Redesigning an antibody against a NOP52 variant

The starting design is an antibody Fv that lies across a largely helical face of a nucleolar protein NOP52 variant from Hypocreales. The structures and outcomes described here all come from computation, and none has been checked at the bench.

Target, possibly a single domain of the protein: MAATALPFIRNLASSNSKLRTQSISTLESYLSTRQTLPRDEAQKLWTGLFYALWMSDRARAQQHLADRIASLAPPDAGLESWYASFWEVISRQWSSIDALRLDKFLLLVRRLLAAQVRWAVRSGEFGLVAGVLKC

Starting design: VH: EVQLVQSGAEVKKPGESLKISCKGSGYTFTDYDIGWVRQMPGKGLEWMGFIAVEKGGTNYAPSFQGQVTISADKSISTAYLQWSSLKASDTAMYYCARMEPLGLFEDTPSWGQGTLVTVSS VL: DIQMTQSPSSLSASVGDRVTITCRASQSILDDLAWYQQKPGKAPKLLIYAASSLQSGVPSRFSGSGSGTDFTLTISSLQPEDFATYYCQQNANLRYTFGQGTKVEIK

Here is the predicted structure of the unmutated complex.
């Protein structure tokens, strides 16, 4: 993976919660400009976001961070890659989620599924929802 | 220069407790994870788990969950691996390693020199 | 968990031989694969990161290839100092699983 996302990914791994929050804001701006989003790049971004959520240790901060992450999206042209990569990454990481962290990741999953369903409804592409449910 | 210096070899009996250490220097200790790796005599490398030093979050490999405790004291740049009750099967070399989170960075992991723990009745 | 299966578990080779070691992941890990060399009594030494990137200071006779699930470490011309045990490790998820190792011995 090229270092195009490296500065704000490094801050996602930061111990400073303000830098992590700023990194998410930077990522939001980055995504808003992406007309295309390569699958490999989207997977690295979701991996960084997974680690950021995994590291969060306060209950209120966990819900807020999960909601903030769930609100991230590229333009509609990139959403297929964005959502597909989310499911690939969460599946790869799932065995690493202990019981203490499970609730925040279930929240994230519910939010992402809801966002994907809303996208399918507004686009008229109900096959996207059926595909996710069969998985 | 990045260095991880581990505590010295230990000879223990079953049932005794033990805490071994890994002191980091030459870098910002809280910016990295510290992982622990077991190598039983004549065997391969086994990942035990790690600590995300800044927040204290830990992740354990399934076979080590509940068997050891990984901790850190960031005021002295030191990570620990701890047993409450040693078994003869804990006889092994134990390495610490400075790890970047997942495959997100190109930084080189650094390894400690190892701590030999011998547990015999 | 992501299982890492190395092959072969050991091999015998002569100086100058081309040596190939494989590592298979039980699910896709993209390029999040490292290769380590370990000599007796020493800590592991990183050779290859990101599947194919050569670590600074590692001789160019070492190369890595692959992505997804199938990975290869190649030593193009084995040298006396290369007799060691080699491990792959995934860093795609937080379990950081090692392969079981491949011992390269003098023939």
């Amino acid at each position: 993976m090229a270092a195009t996302a490296l500065p704000f990914i490094r801050n996602l791994a930061s111990s400073n919660s303000k830098l992590r929050t700023q990194s998410i804001s930077t990522l939001e701006s980055y995504l808003s400009t992406r007309q295309t989003l390569p699958r490999d790049e989207a997977q690295k971004l979701w991996t960084g976001l997974f680690y950021a959520l995994w590291m969060s240790d306060r209950a209120r901060a966990q819900q807020h961070l999960a909601d903030r992450i769930a609100s991230l999206a590229p333009p509609d042209a990139g959403l297929e890659s964005w959502y597909a990569s989310f499911w690939e990454v969460i599946s790869r990481q799932w065995s690493s989620i202990d019981a203490l962290r499970l609730d925040k990741f279930l929240l994230l999953v519910r939010r992402l599924l809801a966002a994907q369903v809303r996208w399918a409804v507004r686009s008229g592409e109900f096959g996207l929802v059926a595909g996710v449910l069969k998985c | 220069e990045v260095q991880l210096v581990q505590s010295g070899a230990e000879v223990k009996k079953p049932g005794e407790s033990l805490k071994i250490s890994c002191k980091g220097s030459g870098y910002t200790f809280t910016d990295y994870d510290i992982g622990w790796v077991r190598q039983m005599p004549g065997k391969g490398l086994e990942w035990m788990g790690f600590i995300a030093v800044e927040k204290g979050g830990t992740n354990y490999a399934p076979s080590f969950q509940g068997q050891v405790t990984i901790s850190a004291d960031k005021s002295i740049s030191t990570a620990y691996l701890q047993w409450s009750s040693l078994k003869a099967s804990d006889t092994a070399m134990y390495y610490c390693a400075r790890m970047e989170p997942l495959g997100l960075f190109e930084d080189t992991p650094s390894w400690g020199q190892g701590t030999l723990v011998t547990v015999s009745s | 968990d992501i299982q890492m299966t190395q092959s072969p578990s050991s091999l015998s080779a002569s100086v100058g031989d081309r040596v190939t070691i494989t590592c298979r992941a039980s699910q896709s890990i993209l390029d999040d694969l490292a290769w380590y060399q370990q000599k007796p009594g020493k800590a592991p030494k990183l050779l290859i990161y990101a599947a194919s990137s050569l670590q600074s200071g590692v001789p160019s006779r070492f190369s890595g290839s692959g992505s997804g699930t199938d990975f290869t470490l190649t030593i193009s011309s084995l040298q006396p100092e290369d007799f060691a045990t080699y491990y792959c490790q995934q860093n795609a998820n937080l379990r950081y699983t090692f392969g079981q190792g491949t011992k390269v011995e003098i023939k």

Numbering runs sequentially along each chain. Antibody residues are marked heavy or light, and all others belong to the target. Heavy CDR3 lays nonpolar side chains against I9, A13, T47 and Y51, while heavy CDR2 covers W54 and M55. Light CDR3 reaches F50, Y51 and W54 and hydrogen-bonds along the stretch from R92 to S96. Light D31 and light D32 form salt bridges with K44.

The first variant combines heavy L104D and light A92N. The leucine rests against I9 and T47, and the alanine's backbone hydrogen-bonds to Q93. The result is a large predicted loss, so the starting design stays. No reliable pose emerges. A carboxylate on a nonpolar patch could be costly, but either change may be responsible.

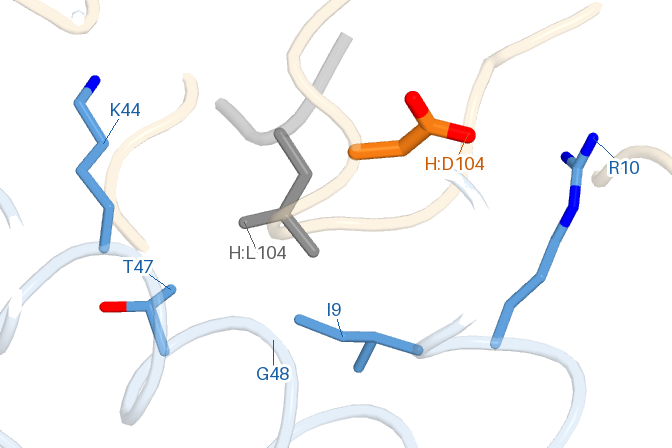
Heavy L104D near target I9, K44 and T47, with the old side chain gray, the new one orange and target residues blue. The close-ups each come from a single predicted structure, whose polar contacts are dashed; only those that persist from model to model count as bonds in the text.

Heavy G57A adds a methyl group to a CDR2 glycine that only grazes W54 and R101. Predicted binding is stronger, and this becomes the best design so far. The alanine settles against W54, although heavy CDR3 gives up contacts with I9 and A13. The methyl probably covers more of the indole ring, and it may also stiffen the loop.

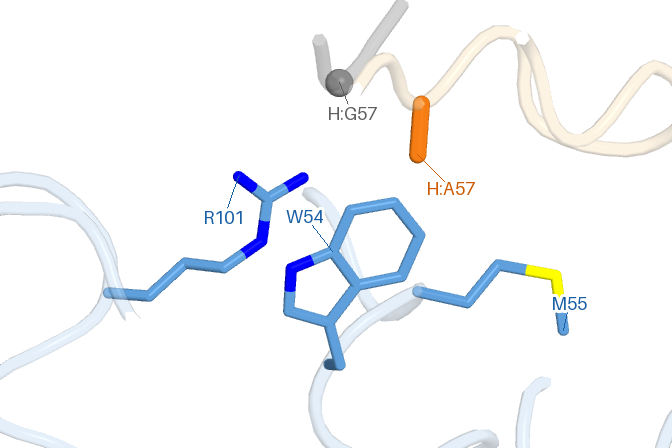
Heavy G57A beside target W54, M55 and R101.

On that background, heavy D33A is paired with light A92N. The aspartate hydrogen-bonds to Y51, and the light-chain alanine's backbone to Q93. This variant is expected to be a much weaker binder and is dropped. Heavy A33 only brushes S15, while light N92 keeps the backbone bond. Heavy CDR1 gains backbone hydrogen bonds to S14, S15 and N16, but bonds to the R92 and S96 backbones disappear. Light A92N is suspect, being common to both large losses, though neither isolates it.

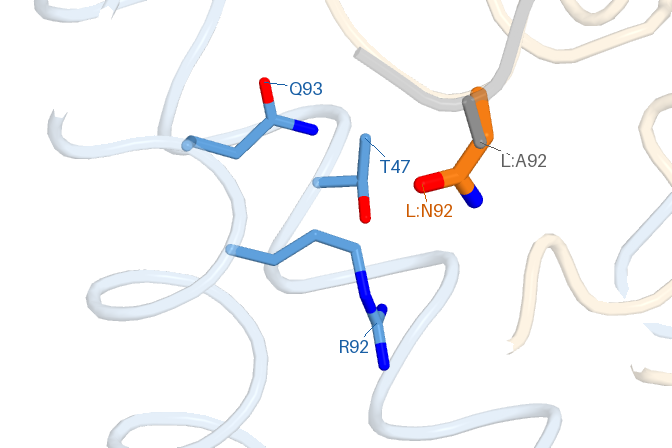
Light A92N near target T47, R92 and Q93, with the old binder laid onto the new pose.

Heavy L102S shortens a CDR3 leucine that leans on T47. Predicted binding weakens, and the leucine stays. The serine scarcely reaches T47, Y51 or Q93, which suggests that useful nonpolar contact has gone.

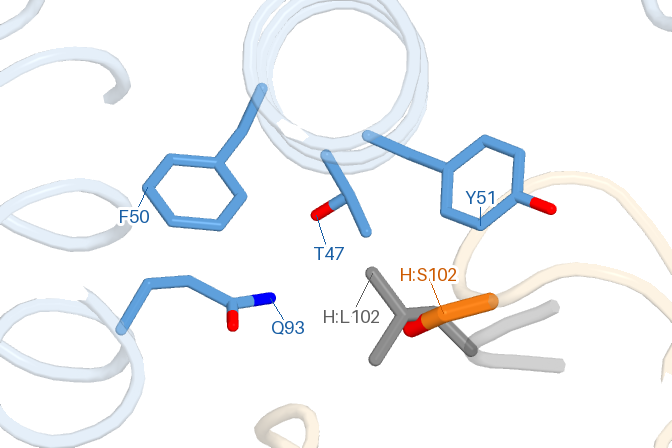
Heavy L102S among target T47, F50, Y51 and Q93.

Light R95D reverses the charge of a CDR3 arginine that hydrogen-bonds to the backbone of target S95. Predicted binding is essentially unchanged, and the change is not kept. The aspartate makes no lasting contact, and other contacts come and go across the interface. The arginine's bond appears dispensable, or is offset by those shifts.

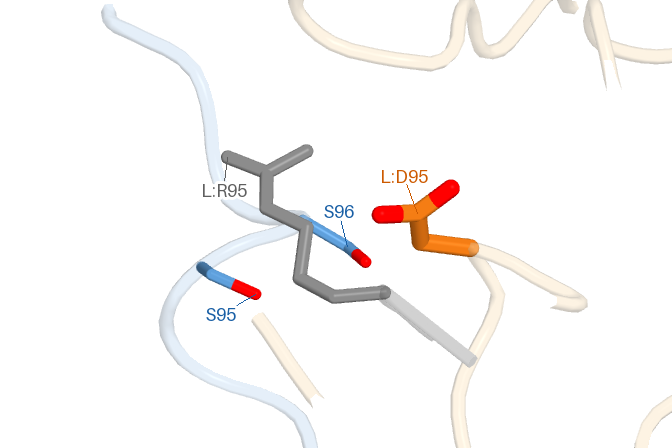
Light R95D next to target S95 and S96.

Heavy L102Q replaces the leucine on T47 with a polar side chain longer than serine. The outcome is a predicted loss, so the leucine is retained. Glutamine still contacts T47 and even adds a hydrogen bond to Q93. Together with the serine result, this suggests a preference for nonpolar character, with the new bond failing to repay the cost of stripping water from an amide.

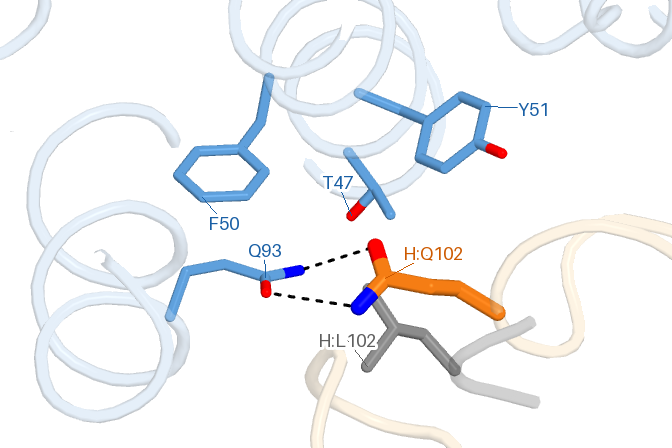
Heavy L102Q with target T47, F50, Y51 and Q93.

Heavy E106Y puts an aromatic ring in place of a CDR3 glutamate that has no consistent contact with the target. Predicted binding is far weaker, and the variant is set aside. It has no dependable pose, so contacts cannot explain the loss. One possibility is that the ring disturbs the shape of the loop.

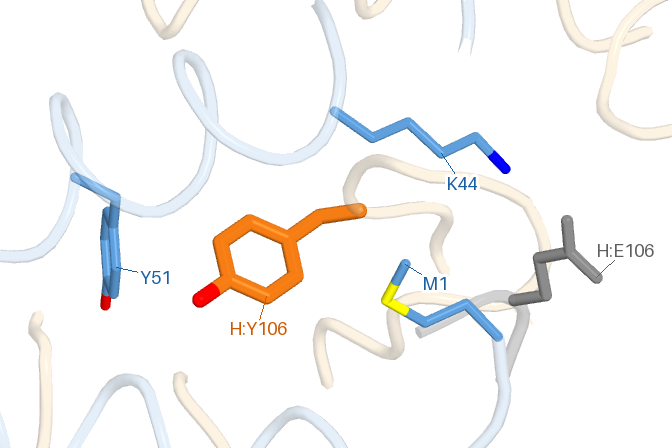
Heavy E106Y laid onto the earlier design's pose, with target M1, K44 and Y51.

Light N93Q lengthens an asparagine that lies against R92 and Q93 and hydrogen-bonds to the R92 backbone. The variant is expected to be a weaker binder and is not adopted. Glutamine keeps the bond but loses the packing, and other antibody residues lose hydrogen bonds to R92, S95 and S96. The extra methylene seems to upset the fit along this stretch.

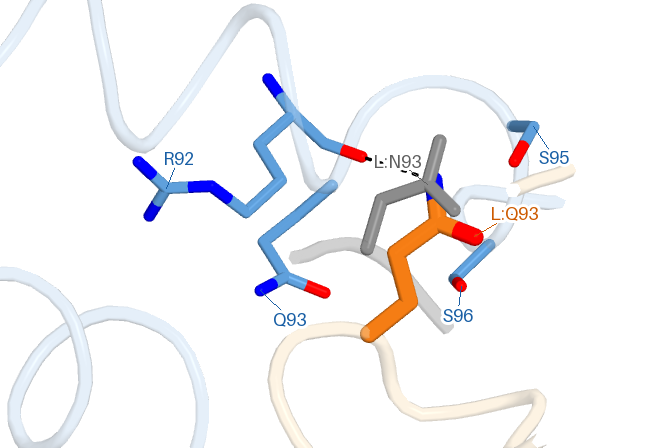
Light N93Q alongside target R92, Q93, S95 and S96.

Light L94Y enlarges a leucine tucked against target F50, W54 and S96. A large predicted loss follows, and the leucine remains. The complex cannot be placed with confidence. A rigid ring with a hydroxyl may simply not fit among the target's own aromatic side chains.

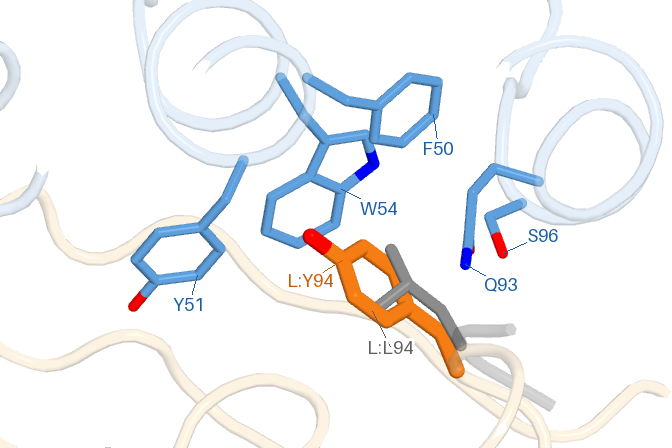
Light L94Y among target F50, Y51, W54 and S96.

Heavy F105Y adds a hydroxyl to a CDR3 phenylalanine that touches L6 and I9 in the best design so far. Predicted binding holds level, so the phenylalanine stays. The tyrosine lies against R10 instead, and heavy L104 regains I9, apparently an even trade.

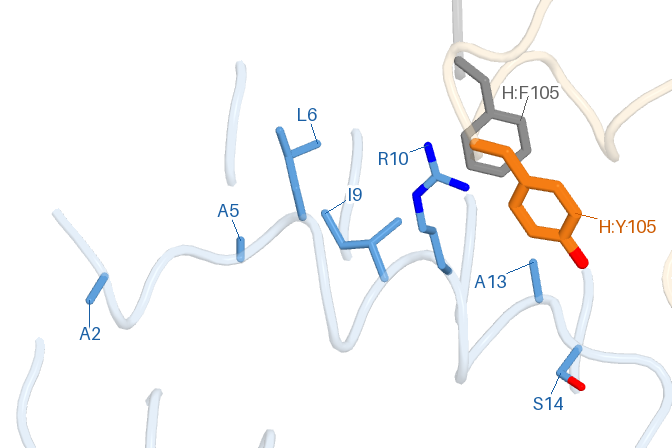
Heavy F105Y near target L6, I9, R10 and A13.

Heavy A52L puts a larger side chain where a CDR2 alanine meets M55. Predicted binding is weaker, and the change is discarded. The leucine still contacts M55, but heavy K55 no longer does. The added bulk finds no new partner and may crowd its neighbour away.

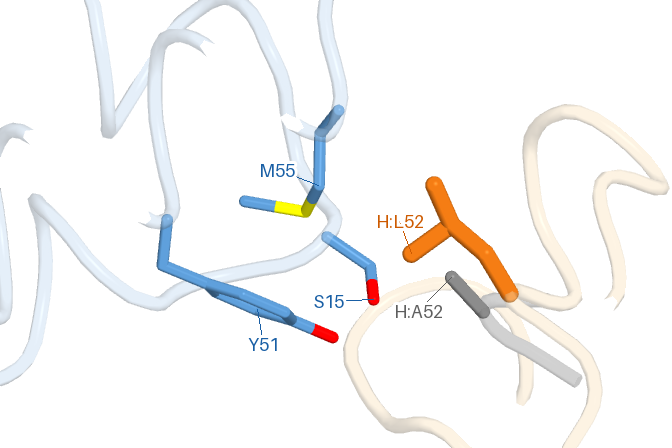
Heavy A52L near target S15, Y51 and M55, with the old binder laid onto the new pose.

Heavy D33Y exchanges the CDR1 aspartate that hydrogen-bonds to Y51 for a tyrosine. This brings a predicted gain and joins heavy G57A in the best design so far. The ring sits against S15, Y51 and M55, and its hydroxyl bonds to the A13 backbone. Heavy T30 and heavy D31 also gain backbone bonds to the loop from S14 to N16. Those bonds appeared in the unsuccessful variant containing heavy D33A too, so the tyrosine's own contacts are the likelier explanation.

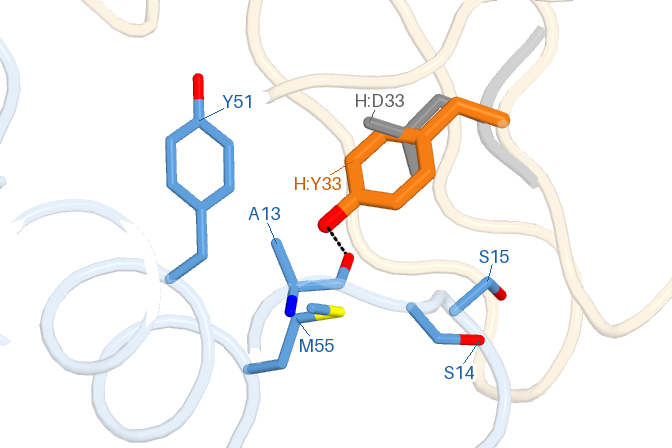
Heavy D33Y with target A13, S15, Y51 and M55, the old binder laid onto the new pose.

Heavy E100Q and light L94M come together. The glutamate lies against R10, while the leucine contacts target F50, Y51, W54 and S96 and bonds to Q93 through its backbone. The variant is expected to be a stronger binder, and both changes are carried forward. The glutamine hardly touches R10, and the methionine keeps the leucine's packing partners without the Q93 bond. Light Y96 gains a hydrogen bond to Y51, heavy Y32 gains a backbone bond to S15, and light N93 again rests on R92. Flexible methionine may fit the aromatic cluster more easily, but the credit cannot be assigned to either change.

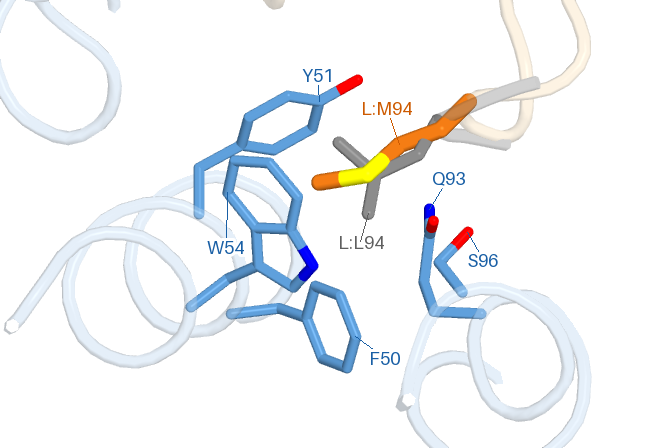
Light L94M among target F50, Y51, W54, Q93 and S96.

Heavy F105W enlarges the phenylalanine, which now touches L6, I9 and R10. There is no appreciable change in predicted binding, and the tryptophan is not kept. Like tyrosine, it contacts only R10, suggesting a position that accepts different rings.

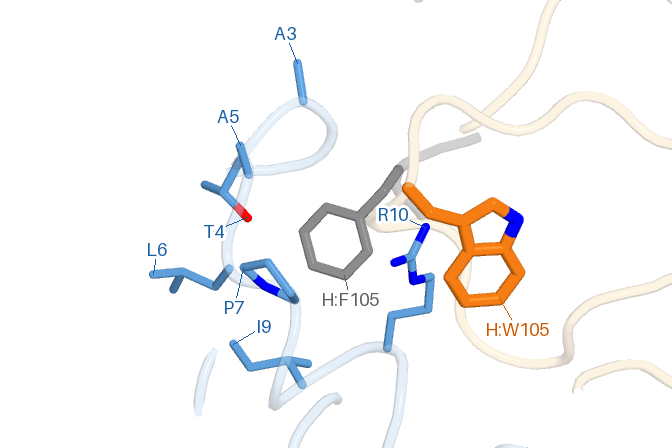
Heavy F105W beside target L6, I9 and R10.

Heavy E106Q neutralizes a glutamate that, in the best design so far, forms a salt bridge with R10. Predicted binding is about the same, and the glutamate stays. The glutamine has no persistent target contact, so the bridge seems to contribute little overall. The earlier loss with tyrosine may therefore reflect bulk more than charge, although the background was different.

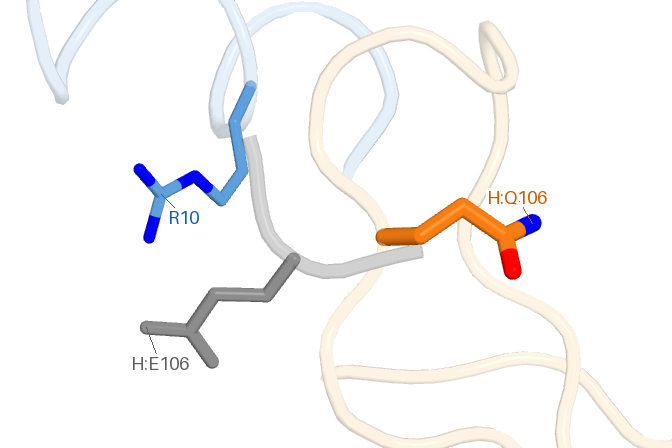
Heavy E106Q with target R10.

Heavy E54S is combined with heavy F105Q. The glutamate lies along N16 and S17, hydrogen-bonding to S17 and, through its backbone, to S15; the phenylalanine covers L6, I9 and R10. The pair leaves predicted binding much as it was and is not adopted. The serine keeps the backbone bond and rests on S15, while the glutamine makes no stable contact. New contacts from heavy Q100 to R10, and from heavy L104 to A5 and R10, may compensate.

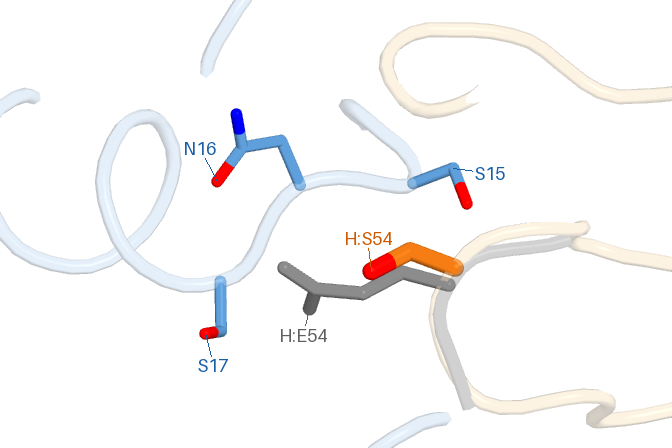
Heavy E54S along target S15, N16 and S17.

Heavy Y32T and heavy F50H replace a pair of aromatic residues. The tyrosine hydrogen-bonds to R10 and, by its backbone, to S15, and the phenylalanine sits against W54. The result is a predicted loss, and neither change is kept. The threonine only skims S15, and the histidine has no steady hold on the target. Either set of missing contacts could account for the decline.

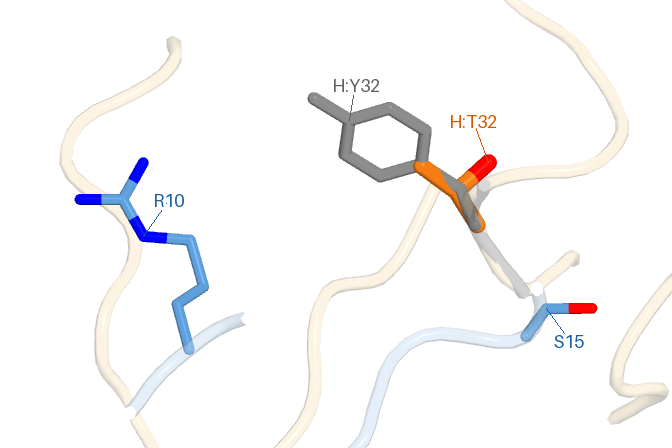
Heavy Y32T near target R10 and S15.

The best design overall carries heavy D33Y, heavy G57A, heavy E100Q and light L94M. It is expected to be a much stronger binder than the start, and its interface is modelled with confidence.

Final design: VH: EVQLVQSGAEVKKPGESLKISCKGSGYTFTDYYIGWVRQMPGKGLEWMGFIAVEKGATNYAPSFQGQVTISADKSISTAYLQWSSLKASDTAMYYCARMQPLGLFEDTPSWGQGTLVTVSS VL: DIQMTQSPSSLSASVGDRVTITCRASQSILDDLAWYQQKPGKAPKLLIYAASSLQSGVPSRFSGSGSGTDFTLTISSLQPEDFATYYCQQNANMRYTFGQGTKVEIK

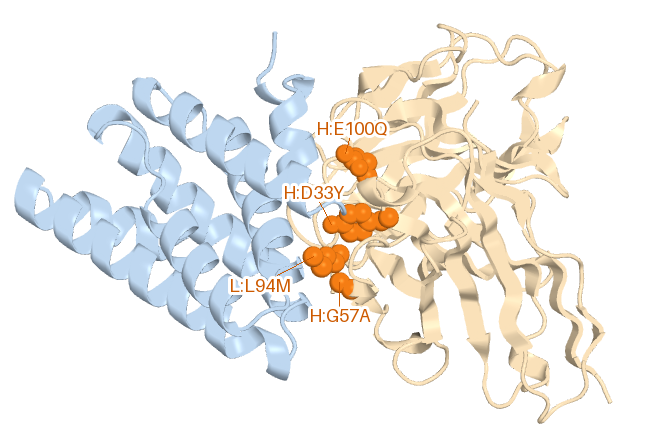
The whole final complex, with the target pale blue, the binder pale orange and side chains that differ from the start as orange spheres.

For this target, the predictions favor close, mostly nonpolar cover of the surface formed by T47, F50, Y51, W54 and M55. They favor tyrosine at heavy 33, spanning from Y51 and M55 to A13 and S15, alanine at heavy 57 against W54, a small residue at heavy 52 against M55, and leucine at heavy 102 over T47. Light 94 suits a flexible nonpolar side chain, although methionine's advantage is seen only together with heavy E100Q. Around this core, asparagine is preferred to glutamine at light 93. The best design also keeps backbone hydrogen bonds to the S14 to N16 loop and the light-chain acids beside K44, whose contributions are not isolated.

Heavy 105 and light 95 appear tolerant, as does heavy 54 in the pairing tried, and heavy 106 can do without its charge. The predictions argue against polar residues at heavy 102, leucine's bulk at heavy 52, and tyrosine at light 94 or heavy 106. With less certainty, because the changes came in pairs, they favor keeping the aromatic rings at heavy 32 and heavy 50, leucine at heavy 104 and alanine at light 92.